Side-chain replacements in a minibinder against S23 ribosomal protein

The target is S23 ribosomal protein from Bacteroidota.

Target sequence: MSEKKFDIEDRLVEFASEIILFCKDLPTDMTGQYYGNQLLRSGGSSALNFGEAQGTNSNRDYIFKASLSLKELKESRVNLKILTKVNYGNEKRRALLLNEVEQLIKIIATIIKNKKK

Starting binder sequence: QTKAFLKVRKIQVEFLIEEAGLNPKFEKKAKKQGEKDVKEMEKVYKKYGEKDPQKVIDETDKIIDKLEDFLEELAEEQAEEENN

Predicted starting complex, target first:
Amino acid sequence: MSEKKFDIEDRLVEFASEIILFCKDLPTDMTGQYYGNQLLRSGGSSALNFGEAQGTNSNRDYIFKASLSLKELKESRVNLKILTKVNYGNEKRRALLLNEVEQLIKIIATIIKNKKK
Amino acid sequence: QTKAFLKVRKIQVEFLIEEAGLNPKFEKKAKKQGEKDVKEMEKVYKKYGEKDPQKVIDETDKIIDKLEDFLEELAEEQAEEENN
Repeated sequence: MSEKKFDIEDRLVEFASEIILFCKDLPTDMTGQYYGNQLLRSGGSSALNFGEAQGTNSNRDYIFKASLSLKELKESRVNLKILTKVNYGNEKRRALLLNEVEQLIKIIATIIKNKKK
Repeated sequence: QTKAFLKVRKIQVEFLIEEAGLNPKFEKKAKKQGEKDVKEMEKVYKKYGEKDPQKVIDETDKIIDKLEDFLEELAEEQAEEENN
């Protein structure tokens, strides 16, 4: 069995986990604490909301929960871009997270679009 | 640390507007609101400064939330114009 099966929920959990590792190295000043905490919340919430979408019984409820996950991913992207602009945190980890969040946003948006058809 | 934090929040205002994907007409409106938001953040700093960092966070969060709502409204208005 191929391990290349795409499980978007697993990718969202991994994204949230990598955020935890990234935030450990942020400066402990007010900015690092604030934007780090925001990133932790949004990353975790995106995974939780998409997991809830998988347990829904209608396309309408699925779309609602998946859209909340998408909103949280877009918030994560903004926070990562802010931290990039001010050069906070490990540059390589930050760039990897930013690339992954862009891919996750596109995937979740496509899932939502396909559910509306 | 509050002053440095507000500098980053002002950067956040600029970035949110850039990422809204607005055409020049709506981007001009967004930038005008962003200028007001930055001035309001300066008032928050003057009032609470280094004495109440959590209040600086809370009040500037309200400013950012209102800006995000405004940007969403502009994006919806832009989409409606493109459909007509």

Every structure and binding effect described here is computed, and none has been measured.

The first design makes the replacement V8H in the binder's helix 1, and it is predicted to be deleterious. V8 rests against target T31 and Y35, whereas the histidine variant cannot be placed reliably on the target. A larger, polar ring probably fits poorly where a compact hydrophobic group sat. The starting binder remains the parent, the best design so far and the one that receives the next replacement.

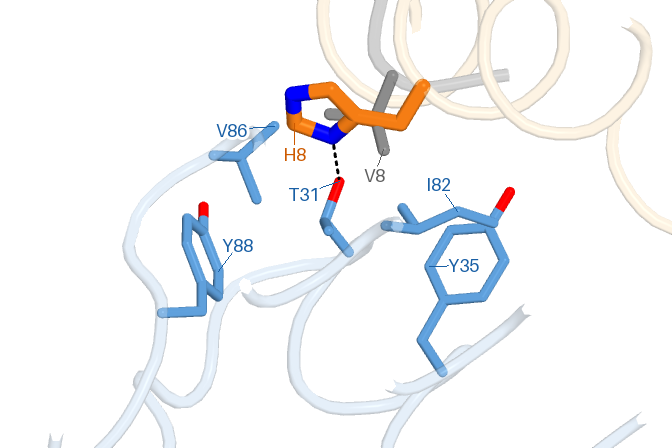
Binder V8H near target T31, Y35, I82, V86 and Y88, with the old side chain gray, the new one orange and target residues blue. In every panel, a dashed line is a polar contact in that particular model; the text goes by what most predictions agree on, which may be fewer bonds.

With R9E, computed binding goes down. Binder R9 lies against target Y34 and hydrogen bonds to both Y34 and Y35. The glutamate variant has no dependable binding geometry, so I can only infer that a shorter side chain of opposite charge cannot serve these tyrosines as arginine does. R9 stays.

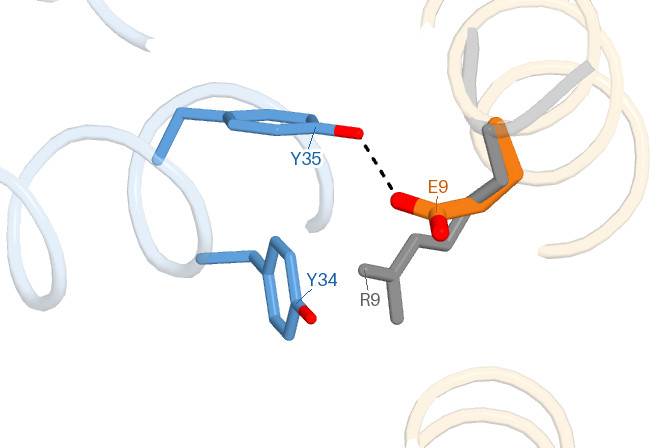
Binder R9E beside target Y34 and Y35.

Combining R9L, E18D and E19L comes out behind in the prediction. In the parent, R9 bonds to the target tyrosines, E19 forms a salt bridge with target K81, and E18 has no lasting contact. Leucine can supply neither polar interaction, which may be the problem, but the modelled complex is too uncertain to assign blame. None of these is kept.

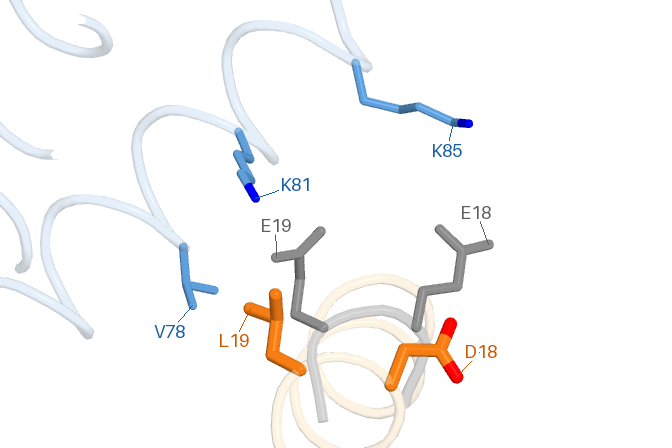
Binder E19L and E18D with target V78, K81 and K85.

E19D by itself is predicted to be beneficial. Where the glutamate pairs only with target K81, the aspartate forms salt bridges with R77 and K81 and also sits against V78. Shortening the side chain by a methylene preserves the charge and seems to position it better between these basic residues. This design becomes the parent.

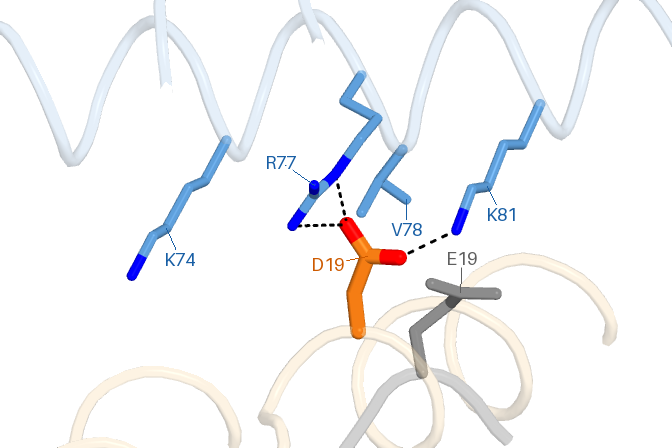
Binder E19D among target K74, R77, V78 and K81.

Next is A4F, near the start of helix 1, and computed binding goes up sharply. The alanine only grazes target T31, while the phenylalanine settles against T31, V86 and Y88. The likely reason for the gain is that the ring covers a largely nonpolar patch beyond the reach of a methyl group. Binder D19 also fits more closely against target K81. A4F is carried forward with E19D.

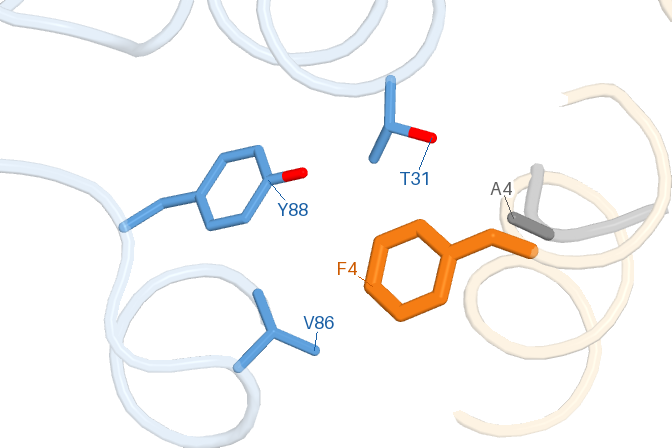
Binder A4F with target T31, V86 and Y88.

A design with F5I, D19Q and D61K is computed to be strongly unfavorable. In the parent, F5 nestles among target M30, T31, Y34 and Y35, D19 pairs with target R77 and K81, and D61 in helix 3 hydrogen bonds to target Y34. The variant gives no trustworthy arrangement to inspect. It removes a ring, neutralizes one charge and reverses another, and any of these could contribute. The parent is unchanged.

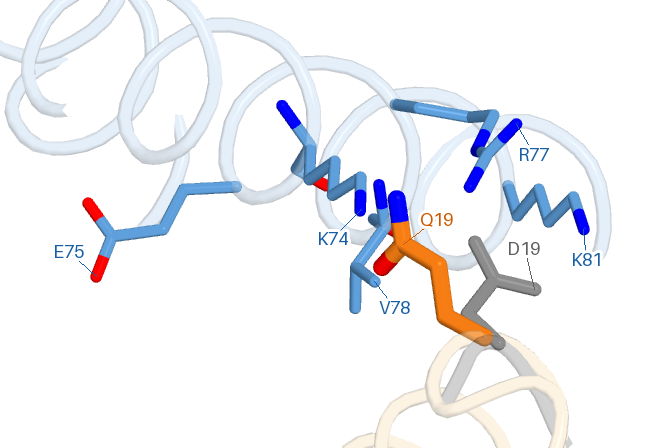
Binder D19Q near target K74, E75, R77, V78 and K81, with the variant laid onto the earlier design's pose.

T2M, R9W and D61Y together come out far behind in the prediction. Binder M2 leans on target M30, which T2 only brushes. W9 still lies against target Y34, but the arginine's hydrogen bonds give way to a backbone hydrogen bond with Y35. Binder Y61 contacts target Y34 and Q38 without the aspartate's hydrogen bond. Elsewhere, binder V8 and T60 gain contacts while D19 and P53 lose some. The added bulk may not make up for the disturbed bonding around Y34, though the effects cannot be separated, and all are dropped.

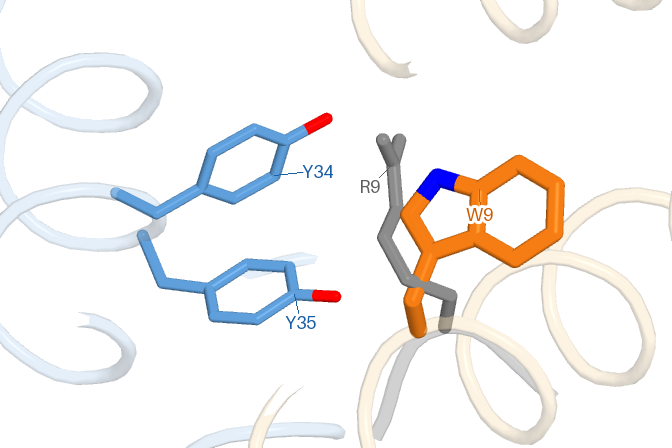
Binder R9W next to target Y34 and Y35.

T2Y alone is predicted to be strongly deleterious. The tyrosine makes fuller contact with target M30 than threonine does, but binder P53 in helix 3 loses its own contact with that methionine. Perhaps the ring disturbs how M30 sits against the binder, although this exchange hardly explains so large a drop. T2 is retained.

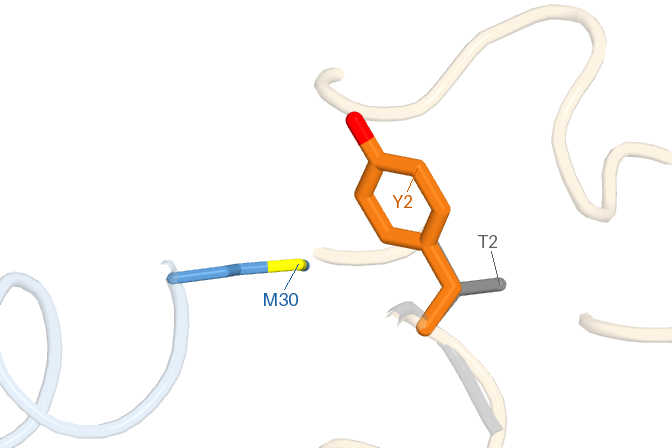
Binder T2Y beside target M30.

When T2Y comes with P53M and D61A, computed binding again goes far down relative to the parent. Binder Y2 and M53 both rest on target M30. A61 scarcely reaches target Y34 and cannot hydrogen bond to it as D61 does, and binder R9 loses its bond to target Y35. Since T2Y is costly alone, this discarded design says little about the other replacements.

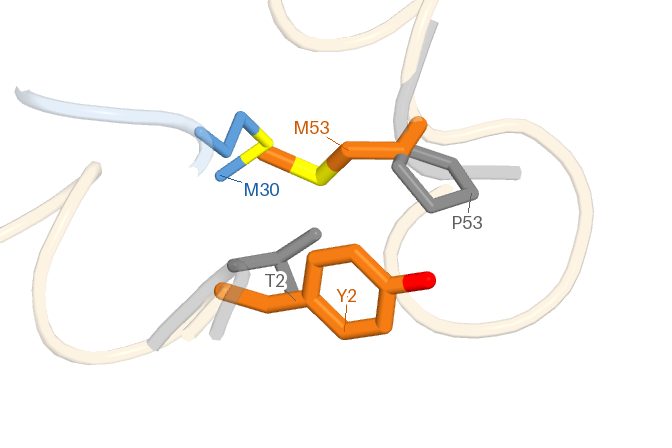
Binder P53M and T2Y around target M30.

F5Y adds just a hydroxyl and is computed to be unfavorable. Binder F5 touches target M30, T31, Y34 and Y35, but the tyrosine keeps only M30 and Y34. Binder R9 gains some contact with target Y35, evidently without compensating. My reading is that the ring shifts to accommodate its polar tip, so phenylalanine is the better fit, and it stays.

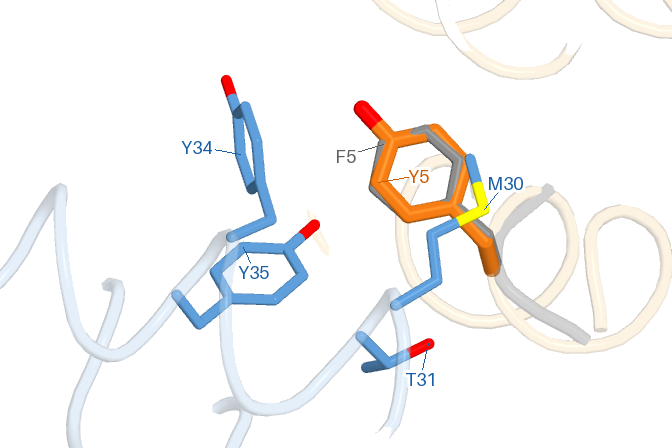
Binder F5Y among target M30, T31, Y34 and Y35.

The combination of Q12E, F15E and D19Q comes out ahead in the prediction. Binder E12 preserves the glutamine's hydrogen bond to target Y35 and its packing against Y35 and I82. F15 lies against target K81, I82 and K85, whereas E15 stays against K81 and forms a salt bridge with K85. Binder Q19 gives up the aspartate's salt bridges, but hydrogen bonds to target R77 and the backbone of K74 while lying along K74, R77 and V78. Acidic and hydrogen-bonding groups plausibly suit this lysine-rich helix, although no single replacement can take the credit. All three enter the new parent.

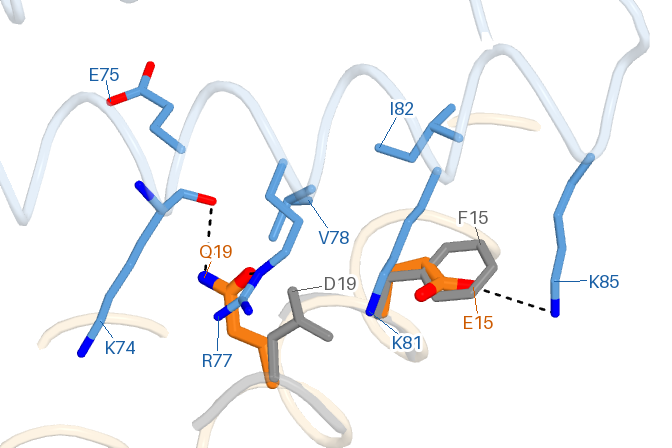
Binder D19Q and F15E along target K74, R77, V78, K81, I82 and K85.

On that parent, E12I is predicted to be highly deleterious and is not kept. Binder E12 hydrogen bonds to target Y35 and touches I82, and with isoleucine there the binder has no convincing placement. A branched hydrocarbon cannot accept a hydrogen bond from the tyrosine hydroxyl, which suggests that the polar tip matters.

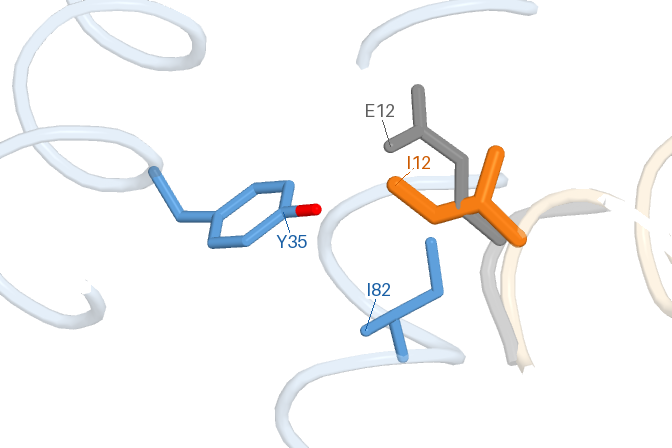
Binder E12I with target Y35 and I82.

E72D, in helix 3, is predicted to be neutral. Binder E72 forms a salt bridge with target K71, and the shorter aspartate makes no persistent contact. That bridge apparently contributes little, as is common for ion pairs exposed to water. The parent keeps E72.

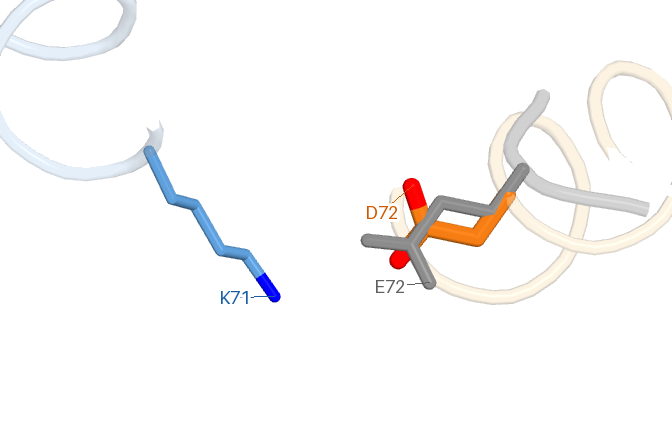
Binder E72D near target K71.

With Q1D, E15L and Q19E, computed binding stays about level. Binder position 1 only skims target M30 either way. L15 trades the salt bridge to target K85 for nonpolar contact with K81, I82 and K85, while E19 swaps the glutamine's hydrogen bonds for salt bridges to target R77 and K81. These exchanges may each be minor, or they may cancel. The parent stands.

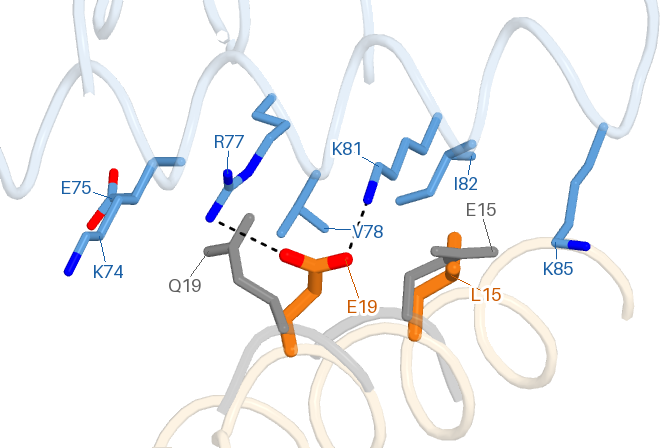
Binder Q19E and E15L facing target K74, R77, V78, K81, I82 and K85.

Taken alone, Q19E comes out even with the parent in the prediction. The glutamate still lies against target K74 and V78, and a salt bridge to R77 replaces the hydrogen bonds to R77 and the K74 backbone. Binder E15 also picks up contact with target I82. Amide and acid seem about equally suitable in this background, and Q19 remains.

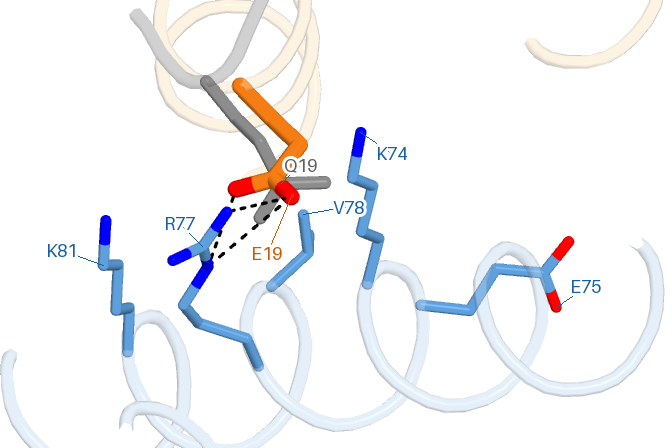
Binder Q19E with target K74, E75, R77, V78 and K81.

E12F is computed to be very unfavorable. The ring finds target V78 and I82 but abandons Y35, the glutamate's hydrogen-bond partner. Contacts shift along helix 1 as well: despite some gains, binder F5 leaves target Y35, I11 leaves target K85, and Q19 loses its bond to the target K74 backbone. Together with E12I, this points to a need for a polar partner for Y35, so E12 stays.

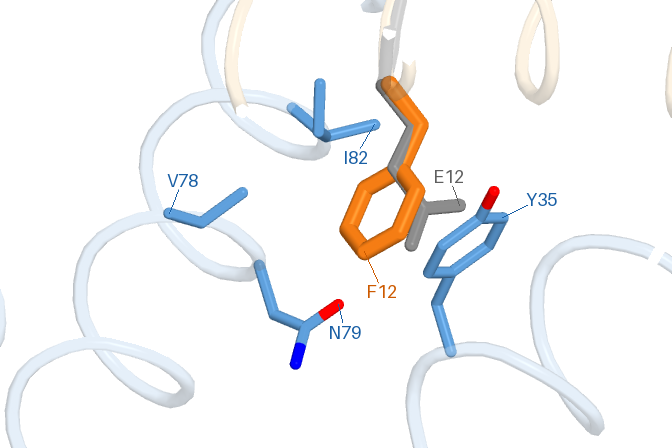
Binder E12F near target Y35, V78, N79 and I82.

F5D sends computed binding steeply down. The parent's ring lies against target M30, Y34 and Y35, while the aspartate makes only glancing contact with T31. Binder F4 moves onto the target tyrosines and away from V86 and Y88, and binder T2 loses target M30. A small charged group probably leaves this hydrophobic site unfilled and unsettles its neighbors. The replacement is dropped.

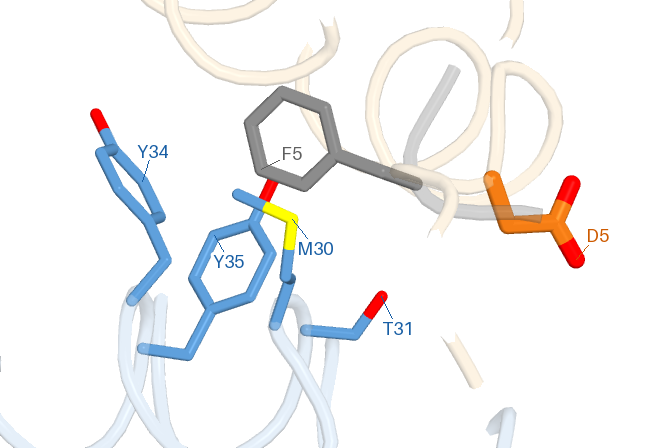
Binder F5D with target M30, T31, Y34 and Y35.

Q1H is neutral in the prediction. The glutamine at the binder's tip just brushes target M30, and histidine is similarly loose against D29 and M30. Binder I11 loses contact with target K85 at no evident cost. The parent is retained.

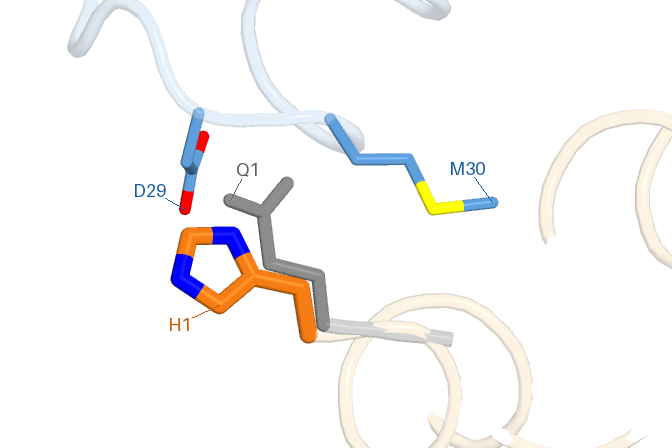
Binder Q1H beside target D29 and M30.

The best design overall carries A4F, Q12E, F15E and E19Q, with position 19 reached by way of aspartate. It comes out far ahead of the starting binder in the prediction, and its interface is modelled with confidence.

Its sequence is: QTKFFLKVRKIEVEELIEQAGLNPKFEKKAKKQGEKDVKEMEKVYKKYGEKDPQKVIDETDKIIDKLEDFLEELAEEQAEEENN

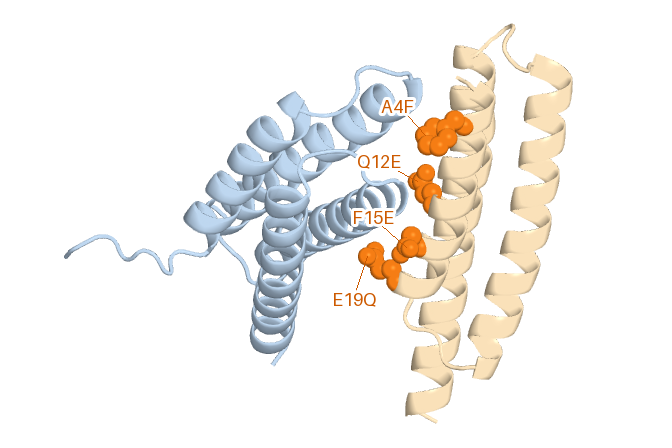
The whole final complex, with the target pale blue, the binder pale orange and side chains that differ from the start as orange spheres.

For this target, the predictions favor a binder helix that is hydrophobic at one end and polar toward the other. At the hydrophobic end they favor phenylalanine at position 4, against target T31, V86 and Y88, and at position 5, against M30, Y34 and Y35, with a compact valine at 8. The target tyrosines also appear to want hydrogen-bond partners, supplied by binder R9 and by glutamate or glutamine at 12. From helix 3, P53 and I57 help cover target M30 and D61 bonds to target Y34, although none of these is tested alone.

Along the target's basic stretch from K74 to K85, the predictions favor an acid or amide at binder position 19 that can engage target R77. Glutamate at 15 fits beside target K81 and K85, and leucine is tolerated there in one combination. Binder positions 1 and 72 look permissive for the replacements tried. The changes to avoid, by these predictions, are tyrosine at 2, tyrosine or aspartate at 5, histidine at 8, charge reversal at 9, and hydrophobic side chains at 12 that cannot hydrogen bond to target Y35.